Biochemist: What is the target, and where does the binder sit?

Structural biologist: It is a DUF3562 domain-containing protein from Microbacteriaceae, possibly just one domain of it. The site spans helices and a loop, with hydrophobic side chains flanked by charged ones. Every structure and outcome here is computed, and none is measured in an assay.

Biochemist: The target sequence is: MPRQSVEEETFEQIVARLEVTHPDISRTDIESATRIEFDALTGRPVRDYIPILVERATKKRLSNGRSSSLV

The starting design, a 90-residue minibinder, is: SNASLPRLSRDEVRMLAFAVEDVAEELEKAKKLSPAKRRAYLATVRRALRVLERFLRAAAKNPAAAEKDAELQREMHKDLRKVVKIVMAQ

In silico complex, binder last:
Amino acid sequence: MPRQSVEEETFEQIVARLEVTHPDISRTDIESATRIEFDALTGRPVRDYIPILVERATKKRLSNGRSSSLV
Amino acid sequence: SNASLPRLSRDEVRMLAFAVEDVAEELEKAKKLSPAKRRAYLATVRRALRVLERFLRAAAKNPAAAEKDAELQREMHKDLRKVVKIVMAQ
Repeated sequence: MPRQSVEEETFEQIVARLEVTHPDISRTDIESATRIEFDALTGRPVRDYIPILVERATKKRLSNGRSSSLV
Repeated sequence: SNASLPRLSRDEVRMLAFAVEDVAEELEKAKKLSPAKRRAYLATVRRALRVLERFLRAAAKNPAAAEKDAELQREMHKDLRKVVKIVMAQ
């Protein structure tokens, strides 16, 4: 599988899991939050660990709402 | 073949350590896992966390030397891949 296709699949798996655990948040908002955290890792040598990094960072963003800043 | 593993920087290992710590916390609360499976997964995740913390202690003394330590880099990648497998199996 090309790596780009694998990462697209991983993105969709993260969104799907977050939808199940955050039924009060629209899929559009979950996708937007996940995209932000996914793109923050562009060029970083952590590609194999995207499943644990992006899902965690996205959960924190969703739970903190308007005041969160991932620094 | 893996001619070179990506070299994780101190900042990246910090991110990974926070993520692995959260995985451990979630597994401690995972009531749907059998006690034996939860214990086995936690042992793997905590071992990964110990390797990442060993890196961070070494990097506190000499960041460049820690980042260039190929054996430590390989150990971190080995344990982190196991953590990813556990998470993706959930």

Each round alters the baseline, the best design so far. What does binder Glu26→Leu do?

Structural biologist: It brings a large predicted loss. Glu26, in helix 1, forms a salt bridge with target Lys59, while the variant cannot be placed reliably. A hydrophobic side chain may suit this charged edge poorly.

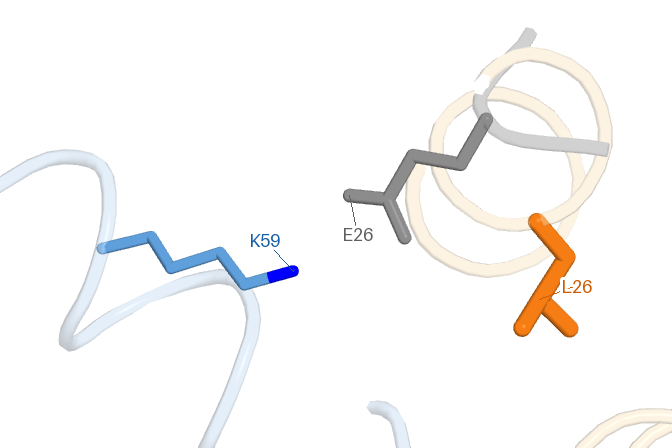
Glu26→Leu near target Lys59, laid onto the earlier pose, with the old side chain gray, the new orange and target residues blue. Throughout, dashed lines are the polar contacts of just the one model drawn; the description keeps to bonds found in a majority of the models.

Biochemist: What about Ser9→Gln with Asp22→Glu?

Structural biologist: Predicted binding is weaker. Loop position 9 makes no lasting contact either way. In helix 1, the longer Glu22 keeps the salt bridge to target Arg56 and adds target Lys59 and Ile52, but binder Pro6, Leu16 and Ala19 each lose a hydrophobic contact. The helix may be shifting.

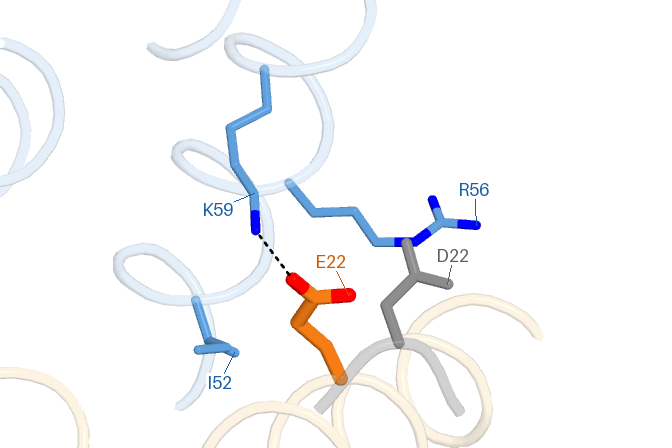
Asp22→Glu with target Ile52, Arg56 and Lys59.

Biochemist: And Leu16→Val with Val84→Arg?

Structural biologist: Predicted affinity is far lower, and no dependable pose emerges. In the baseline, Leu16 rests on target Tyr49 and Leu53, and Val84, in helix 4, on target Tyr49, Pro51 and Ile52. Shortening one or bringing a charge to the other could disrupt this hydrophobic patch.

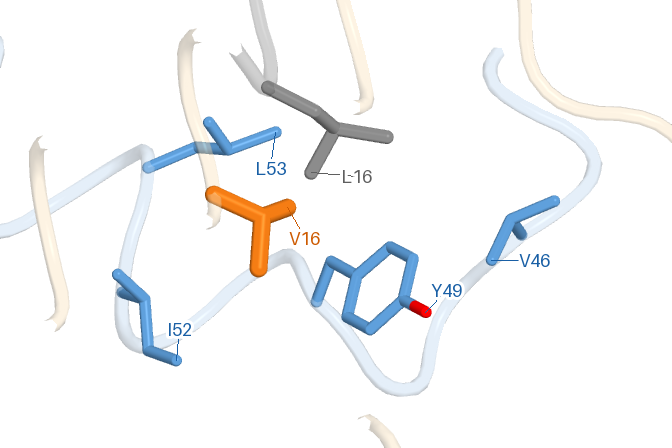
Leu16→Val with target Val46, Tyr49, Ile52 and Leu53.

Biochemist: How does Phe18→Leu with Arg81→His fare?

Structural biologist: It gives a predicted gain and becomes the baseline. Leu18, in helix 1, keeps a backbone hydrogen bond with target Arg56 but loses the ring's packing. In helix 4, Arg81 only grazes target Tyr49, whereas His81 packs against and hydrogen-bonds to both Asp48 and Tyr49. That suggests a compact polar ring suits the target's loop, though neither replacement is isolated.

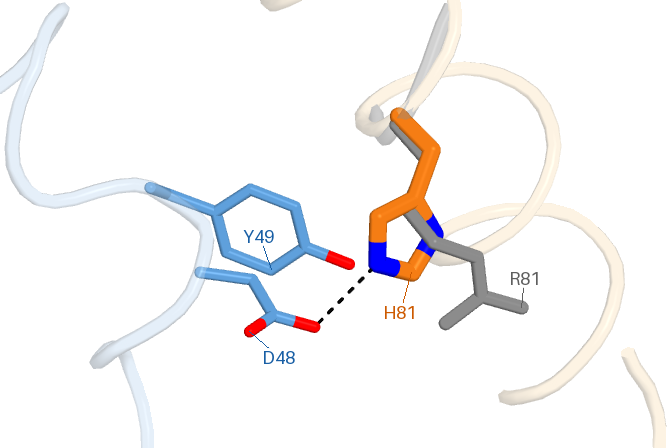
Arg81→His with target Asp48 and Tyr49.

Biochemist: What happens with Ala19→Met and Val87→Ile?

Structural biologist: The predicted loss is large, and the binder's position becomes uncertain. Ala19 in helix 1 and Val87 in helix 4 both lie against target Ile52, so enlarging them together may crowd it.

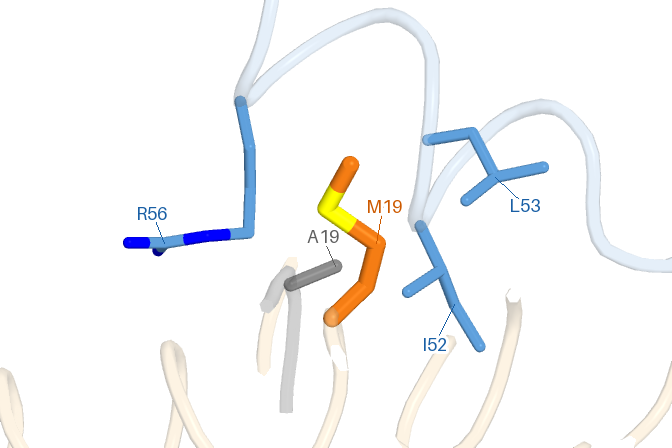
Ala19→Met with target Ile52, Leu53 and Arg56.

Biochemist: And Pro63→Glu?

Structural biologist: Predicted binding is much weaker. Neither residue at this helix 3 position has a stable target contact, yet binder Glu26 loses its bridge to target Lys59, and His81 loosens its hold on target Asp48 and Tyr49, despite new packing elsewhere. The cause is unclear, though proline may help shape the binder.

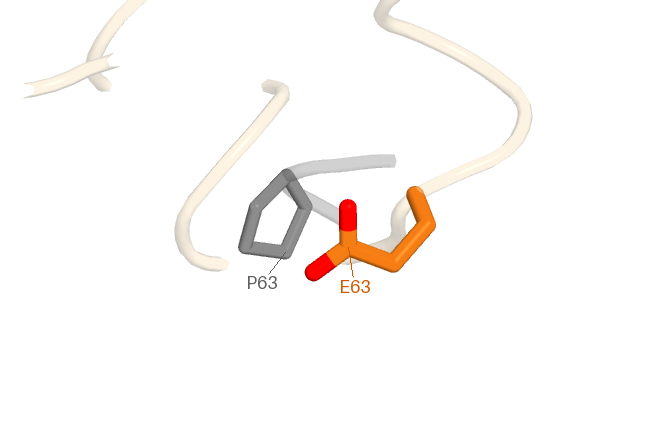
Pro63→Glu, with the old binder laid onto the new pose and no target residue near enough to draw.

Biochemist: What does Val87→His do?

Structural biologist: Predicted affinity is higher, so His87 joins the baseline. Valine only packs against target Ile52. Histidine keeps that contact, leans on target Arg17, and hydrogen-bonds to Arg17 and Glu55. Its ring can donate and accept hydrogen bonds, which probably suits this border between hydrophobic and charged surfaces. Binder Ala19 and Val23 also gain packing.

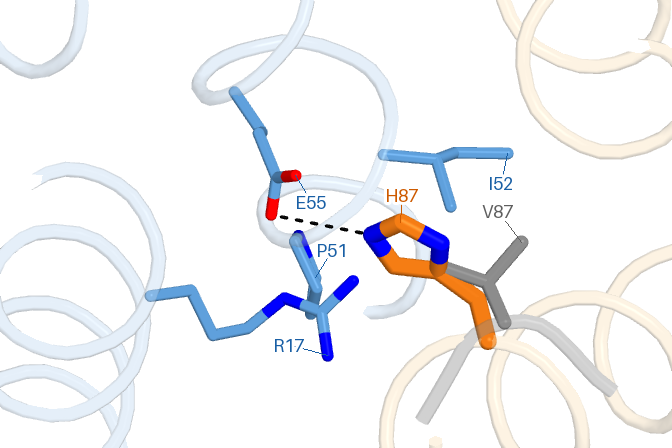
Val87→His with target Arg17, Pro51, Ile52 and Glu55.

Biochemist: How about Arg7→Lys with His81→Trp?

Structural biologist: That is a large predicted loss. Loop position 7 gives up only a glancing contact with target Pro45. Trp81 merely brushes target Asp48 and Tyr49, losing histidine's hydrogen bonds and packing, so the bulkier ring is the likelier cause.

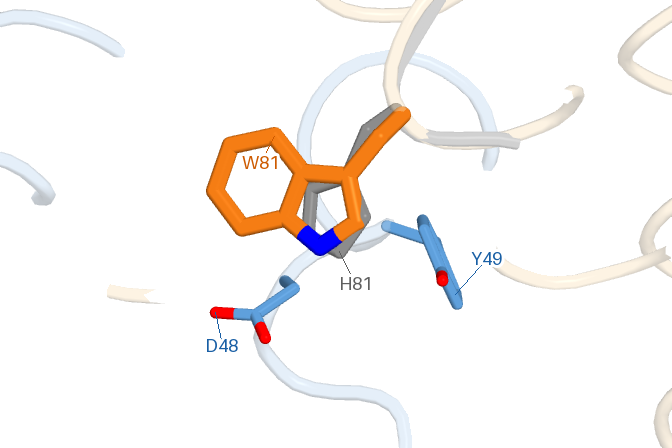
His81→Trp with target Asp48 and Tyr49.

Biochemist: And Glu12→Asp with Glu26→Arg?

Structural biologist: Predicted binding is stronger, and both are carried forward. In helix 1, Asp12 keeps the salt bridge to target Arg44 and the packing on Pro45 and Val46, while binder Met15 gains target Arg44, Val46 and Leu53. The shorter acid may draw the helix closer. Arg26, however, trades salt bridges with target Arg17 and Lys59 for like-charge proximity, and binder Asp22 loses its bridge to target Arg56. Those bridges appear dispensable, but neither replacement can take sole credit.

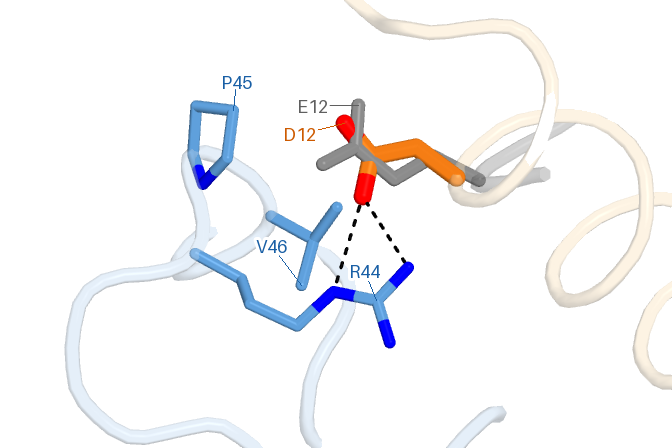
Glu12→Asp with target Arg44, Pro45 and Val46.

Biochemist: What comes of Asp12→Ser with His87→Gln?

Structural biologist: Predicted affinity is lower. Ser12 has no charge to pair with target Arg44, and binder Met15 loses some packing. Gln87 retains target Ile52 and Glu55 and hydrogen-bonds to the backbone of Pro51, but lets go of Arg17. Losing either arginine contact could matter.

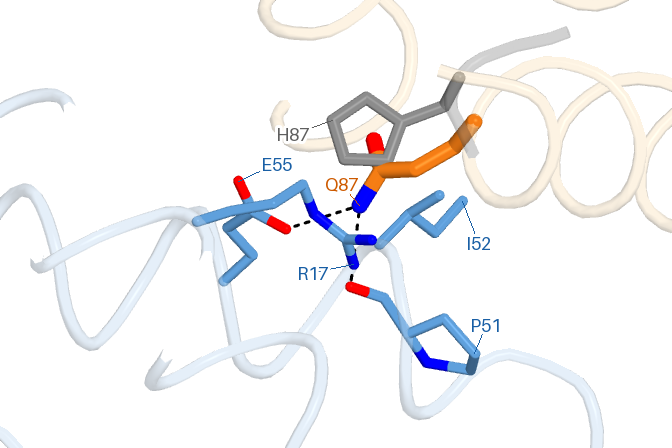
His87→Gln with target Arg17, Pro51, Ile52 and Glu55.

Biochemist: And Leu8→Arg with Leu16→Tyr?

Structural biologist: Together they cause a large predicted loss. Loop position 8 stays marginal, and Tyr16 still meets target Tyr49 and Leu53. However, binder Asp12 slips off target Pro45 and Val46, and Met15 off target Leu41. The bigger ring may wedge helix 1 away, though the added charge could contribute.

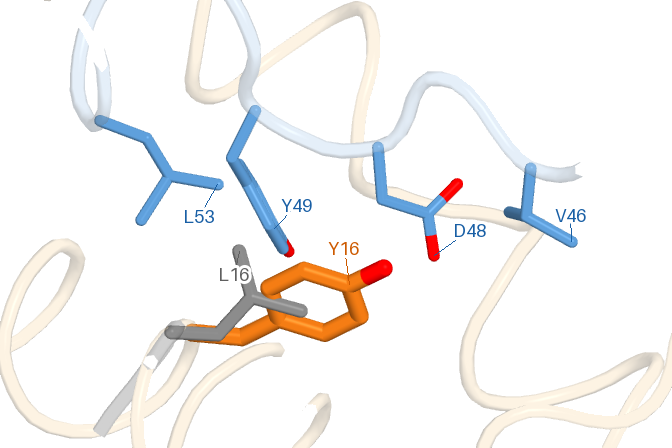
Leu16→Tyr with target Val46, Asp48, Tyr49 and Leu53.

Biochemist: What about Leu18→Tyr with Arg26→Gln?

Structural biologist: Predicted binding is about the same, so the baseline stays. In this pose, either residue at 18 lies against target Arg56. Gln26 removes the like-charge pairing but only skims target Arg17, Glu55 and Lys59. Both positions seem tolerant, unless their effects cancel.

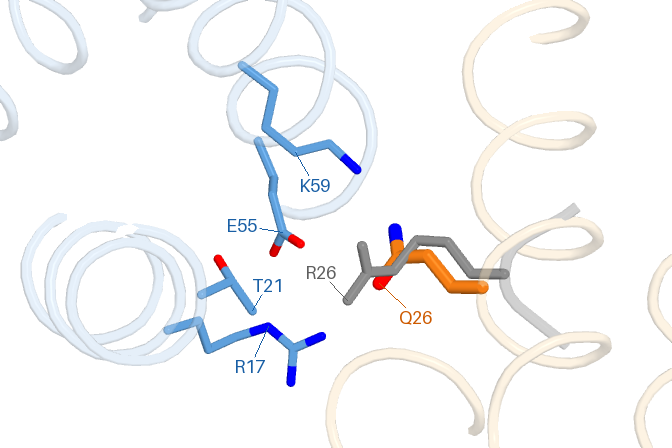
Arg26→Gln with target Arg17, Thr21, Glu55 and Lys59.

Biochemist: And Arg7→Gln with Ala19→Val?

Structural biologist: The result is a predicted loss. Position 7 still just grazes target Pro45. Val19 adds target Arg56 to alanine's contacts with Ile52 and Leu53, but binder Leu18, Asp22 and Val23 each lose a contact. The extra bulk may push its neighbours off the surface.

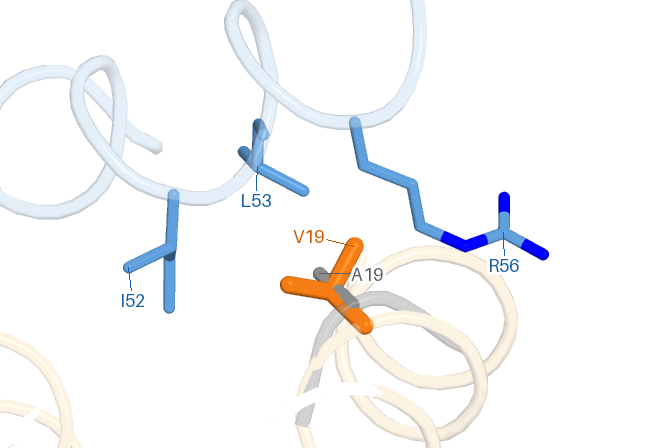
Ala19→Val with target Ile52, Leu53 and Arg56.

Biochemist: How does Val84→Thr fare?

Structural biologist: Predicted affinity hardly moves, and valine stays. Threonine keeps target Pro51 but loses Tyr49 and Ile52, while binder His77 gains a backbone hydrogen bond with that tyrosine. Its similar shape may make it tolerable.

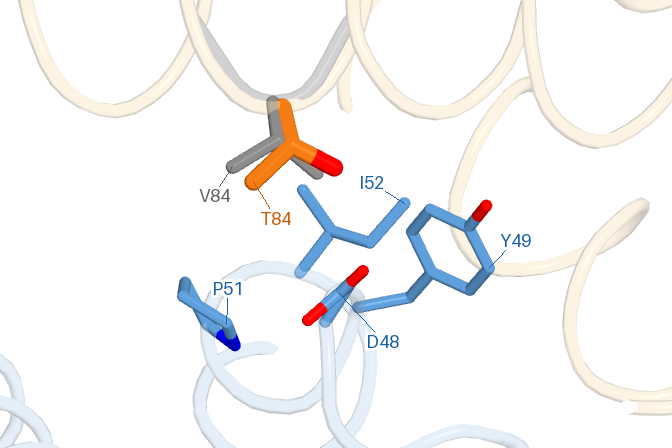
Val84→Thr with target Asp48, Tyr49, Pro51 and Ile52.

Biochemist: And Met88→Thr?

Structural biologist: Predicted binding is essentially unchanged, so methionine remains. Near the end of helix 4, Met88 spans target Gln13, Arg17 and Pro51. Threonine reaches only the proline, which binder His87 now touches too. The longer reach seems optional.

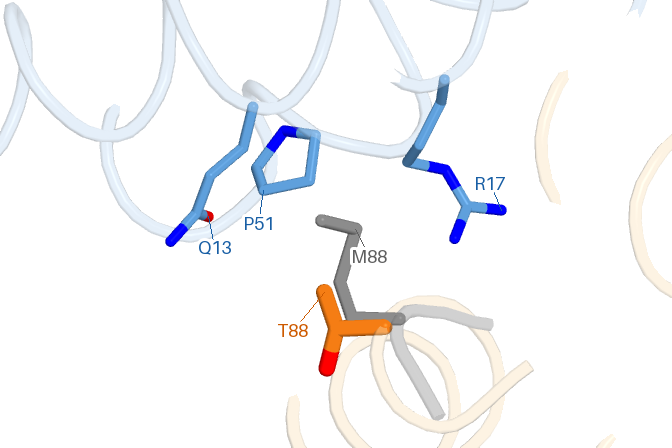
Met88→Thr with target Gln13, Arg17 and Pro51.

Biochemist: What does Leu8→Phe do?

Structural biologist: It makes no real difference to predicted affinity and is not kept. Leucine skims target Pro45 and Val46, whereas the ring settles against Val46 and Tyr49. Extra packing from this binder loop apparently adds little.

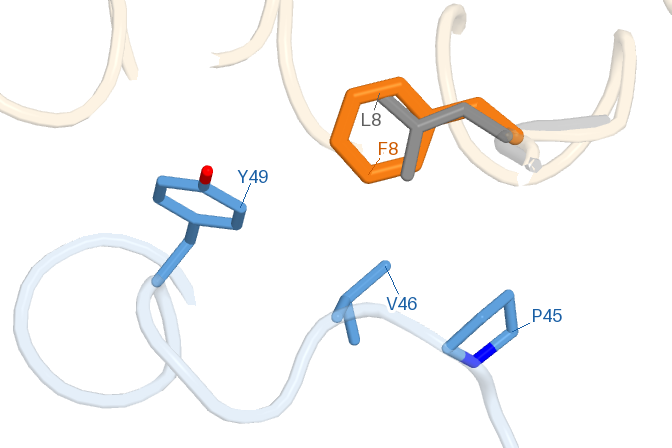
Leu8→Phe with target Pro45, Val46 and Tyr49.

Biochemist: And Ala19→Ile?

Structural biologist: Predicted binding is far weaker. Isoleucine keeps target Ile52 but exchanges Leu53 for Arg56. Binder Met15 and Leu18 lose packing, and Asp22 switches its salt bridge from target Lys59 to Arg56. This lone replacement supports the inference that position 19 has little room.

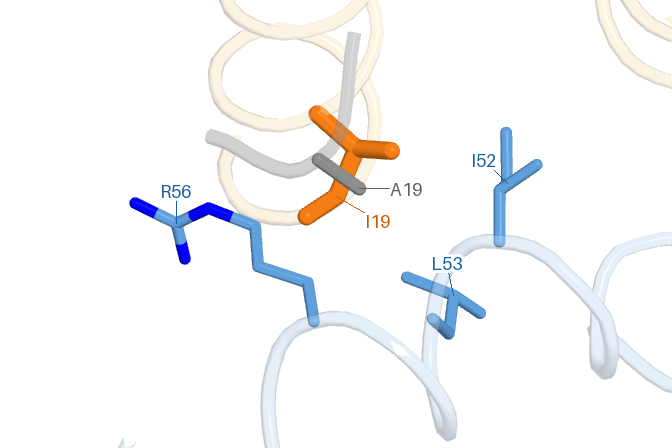
Ala19→Ile with target Ile52, Leu53 and Arg56.

Biochemist: What about Ala19→Glu with His87→Asp?

Structural biologist: Predicted affinity drops sharply. Glu19 forms a salt bridge with target Arg56 but leaves Leu53. Asp87 keeps target Ile52 and a backbone hydrogen bond with Arg17, yet loses histidine's other hydrogen bonds, to Arg17 and Glu55. Crowding at 19 and an acid near that glutamate could both contribute.

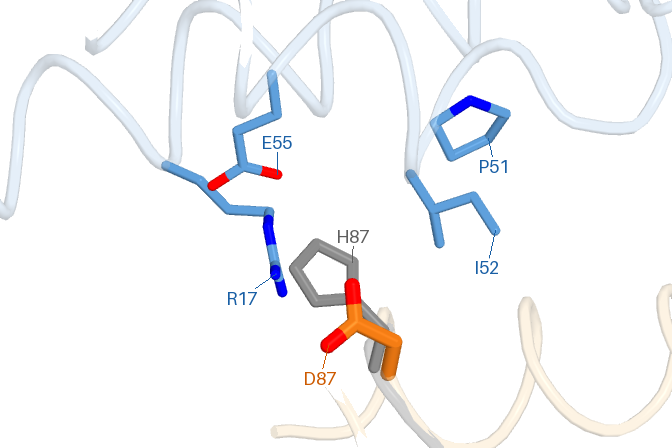
His87→Asp with target Arg17, Pro51, Ile52 and Glu55.

Biochemist: And Leu16→Ile?

Structural biologist: Predicted binding stays about level, and leucine is retained. Isoleucine holds target Leu53 but loses Tyr49, and binder His81 loses its hydrogen bond to that tyrosine. An aliphatic side chain of this size seems sufficient.

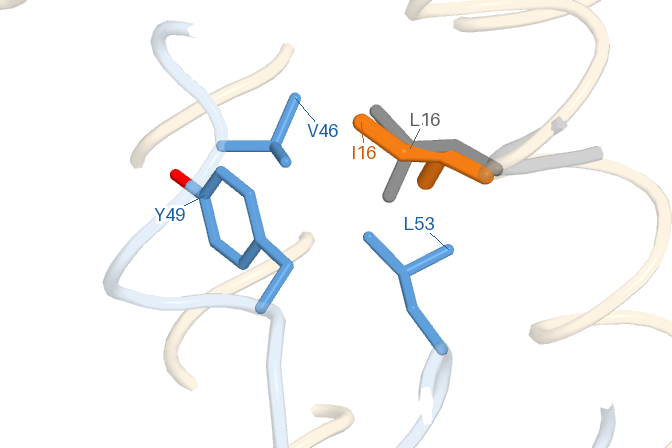
Leu16→Ile with target Val46, Tyr49 and Leu53.

Biochemist: Which design is best overall?

Structural biologist: The one carrying Glu12→Asp, Phe18→Leu, Glu26→Arg, Arg81→His and Val87→His. Its predicted binding is far stronger than the starting design's, and its interface is modelled with confidence.

Its sequence is: SNASLPRLSRDDVRMLALAVEDVAERLEKAKKLSPAKRRAYLATVRRALRVLERFLRAAAKNPAAAEKDAELQREMHKDLHKVVKIHMAQ

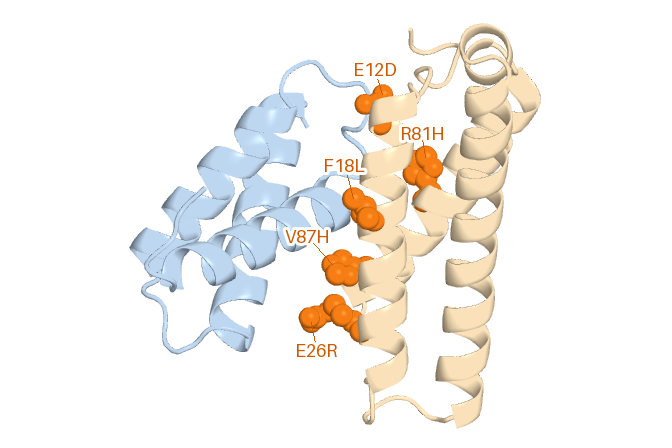
The final complex, with the target pale blue, the binder pale orange and side chains that differ from the start as orange spheres.

Biochemist: So what does this target want from a binder?

Structural biologist: The predictions favor helices 1 and 4 closely covering target Tyr49, Pro51, Ile52 and Leu53. That means binder Met15, a leucine-sized aliphatic residue at 16, alanine at 19, and valine or threonine at 84, supported by Val23, His77 and Leu80. Around that patch, they favor an acid at binder 12 facing target Arg44, histidine at 81 for target Asp48 and Tyr49, and histidine at 87 for target Arg17 and Glu55, although only the last is tested alone. Binder positions 8, 18 and 88 allow some variety, and 26 accepts several polar residues.

They argue against enlarging binder Ala19, putting leucine at 26, or replacing the distant Pro63 with glutamate. Tyrosine at 16, tryptophan at 81 and arginine at 84 also look risky, though each comes paired with another replacement. Here, an added salt bridge seems a poor trade for close packing.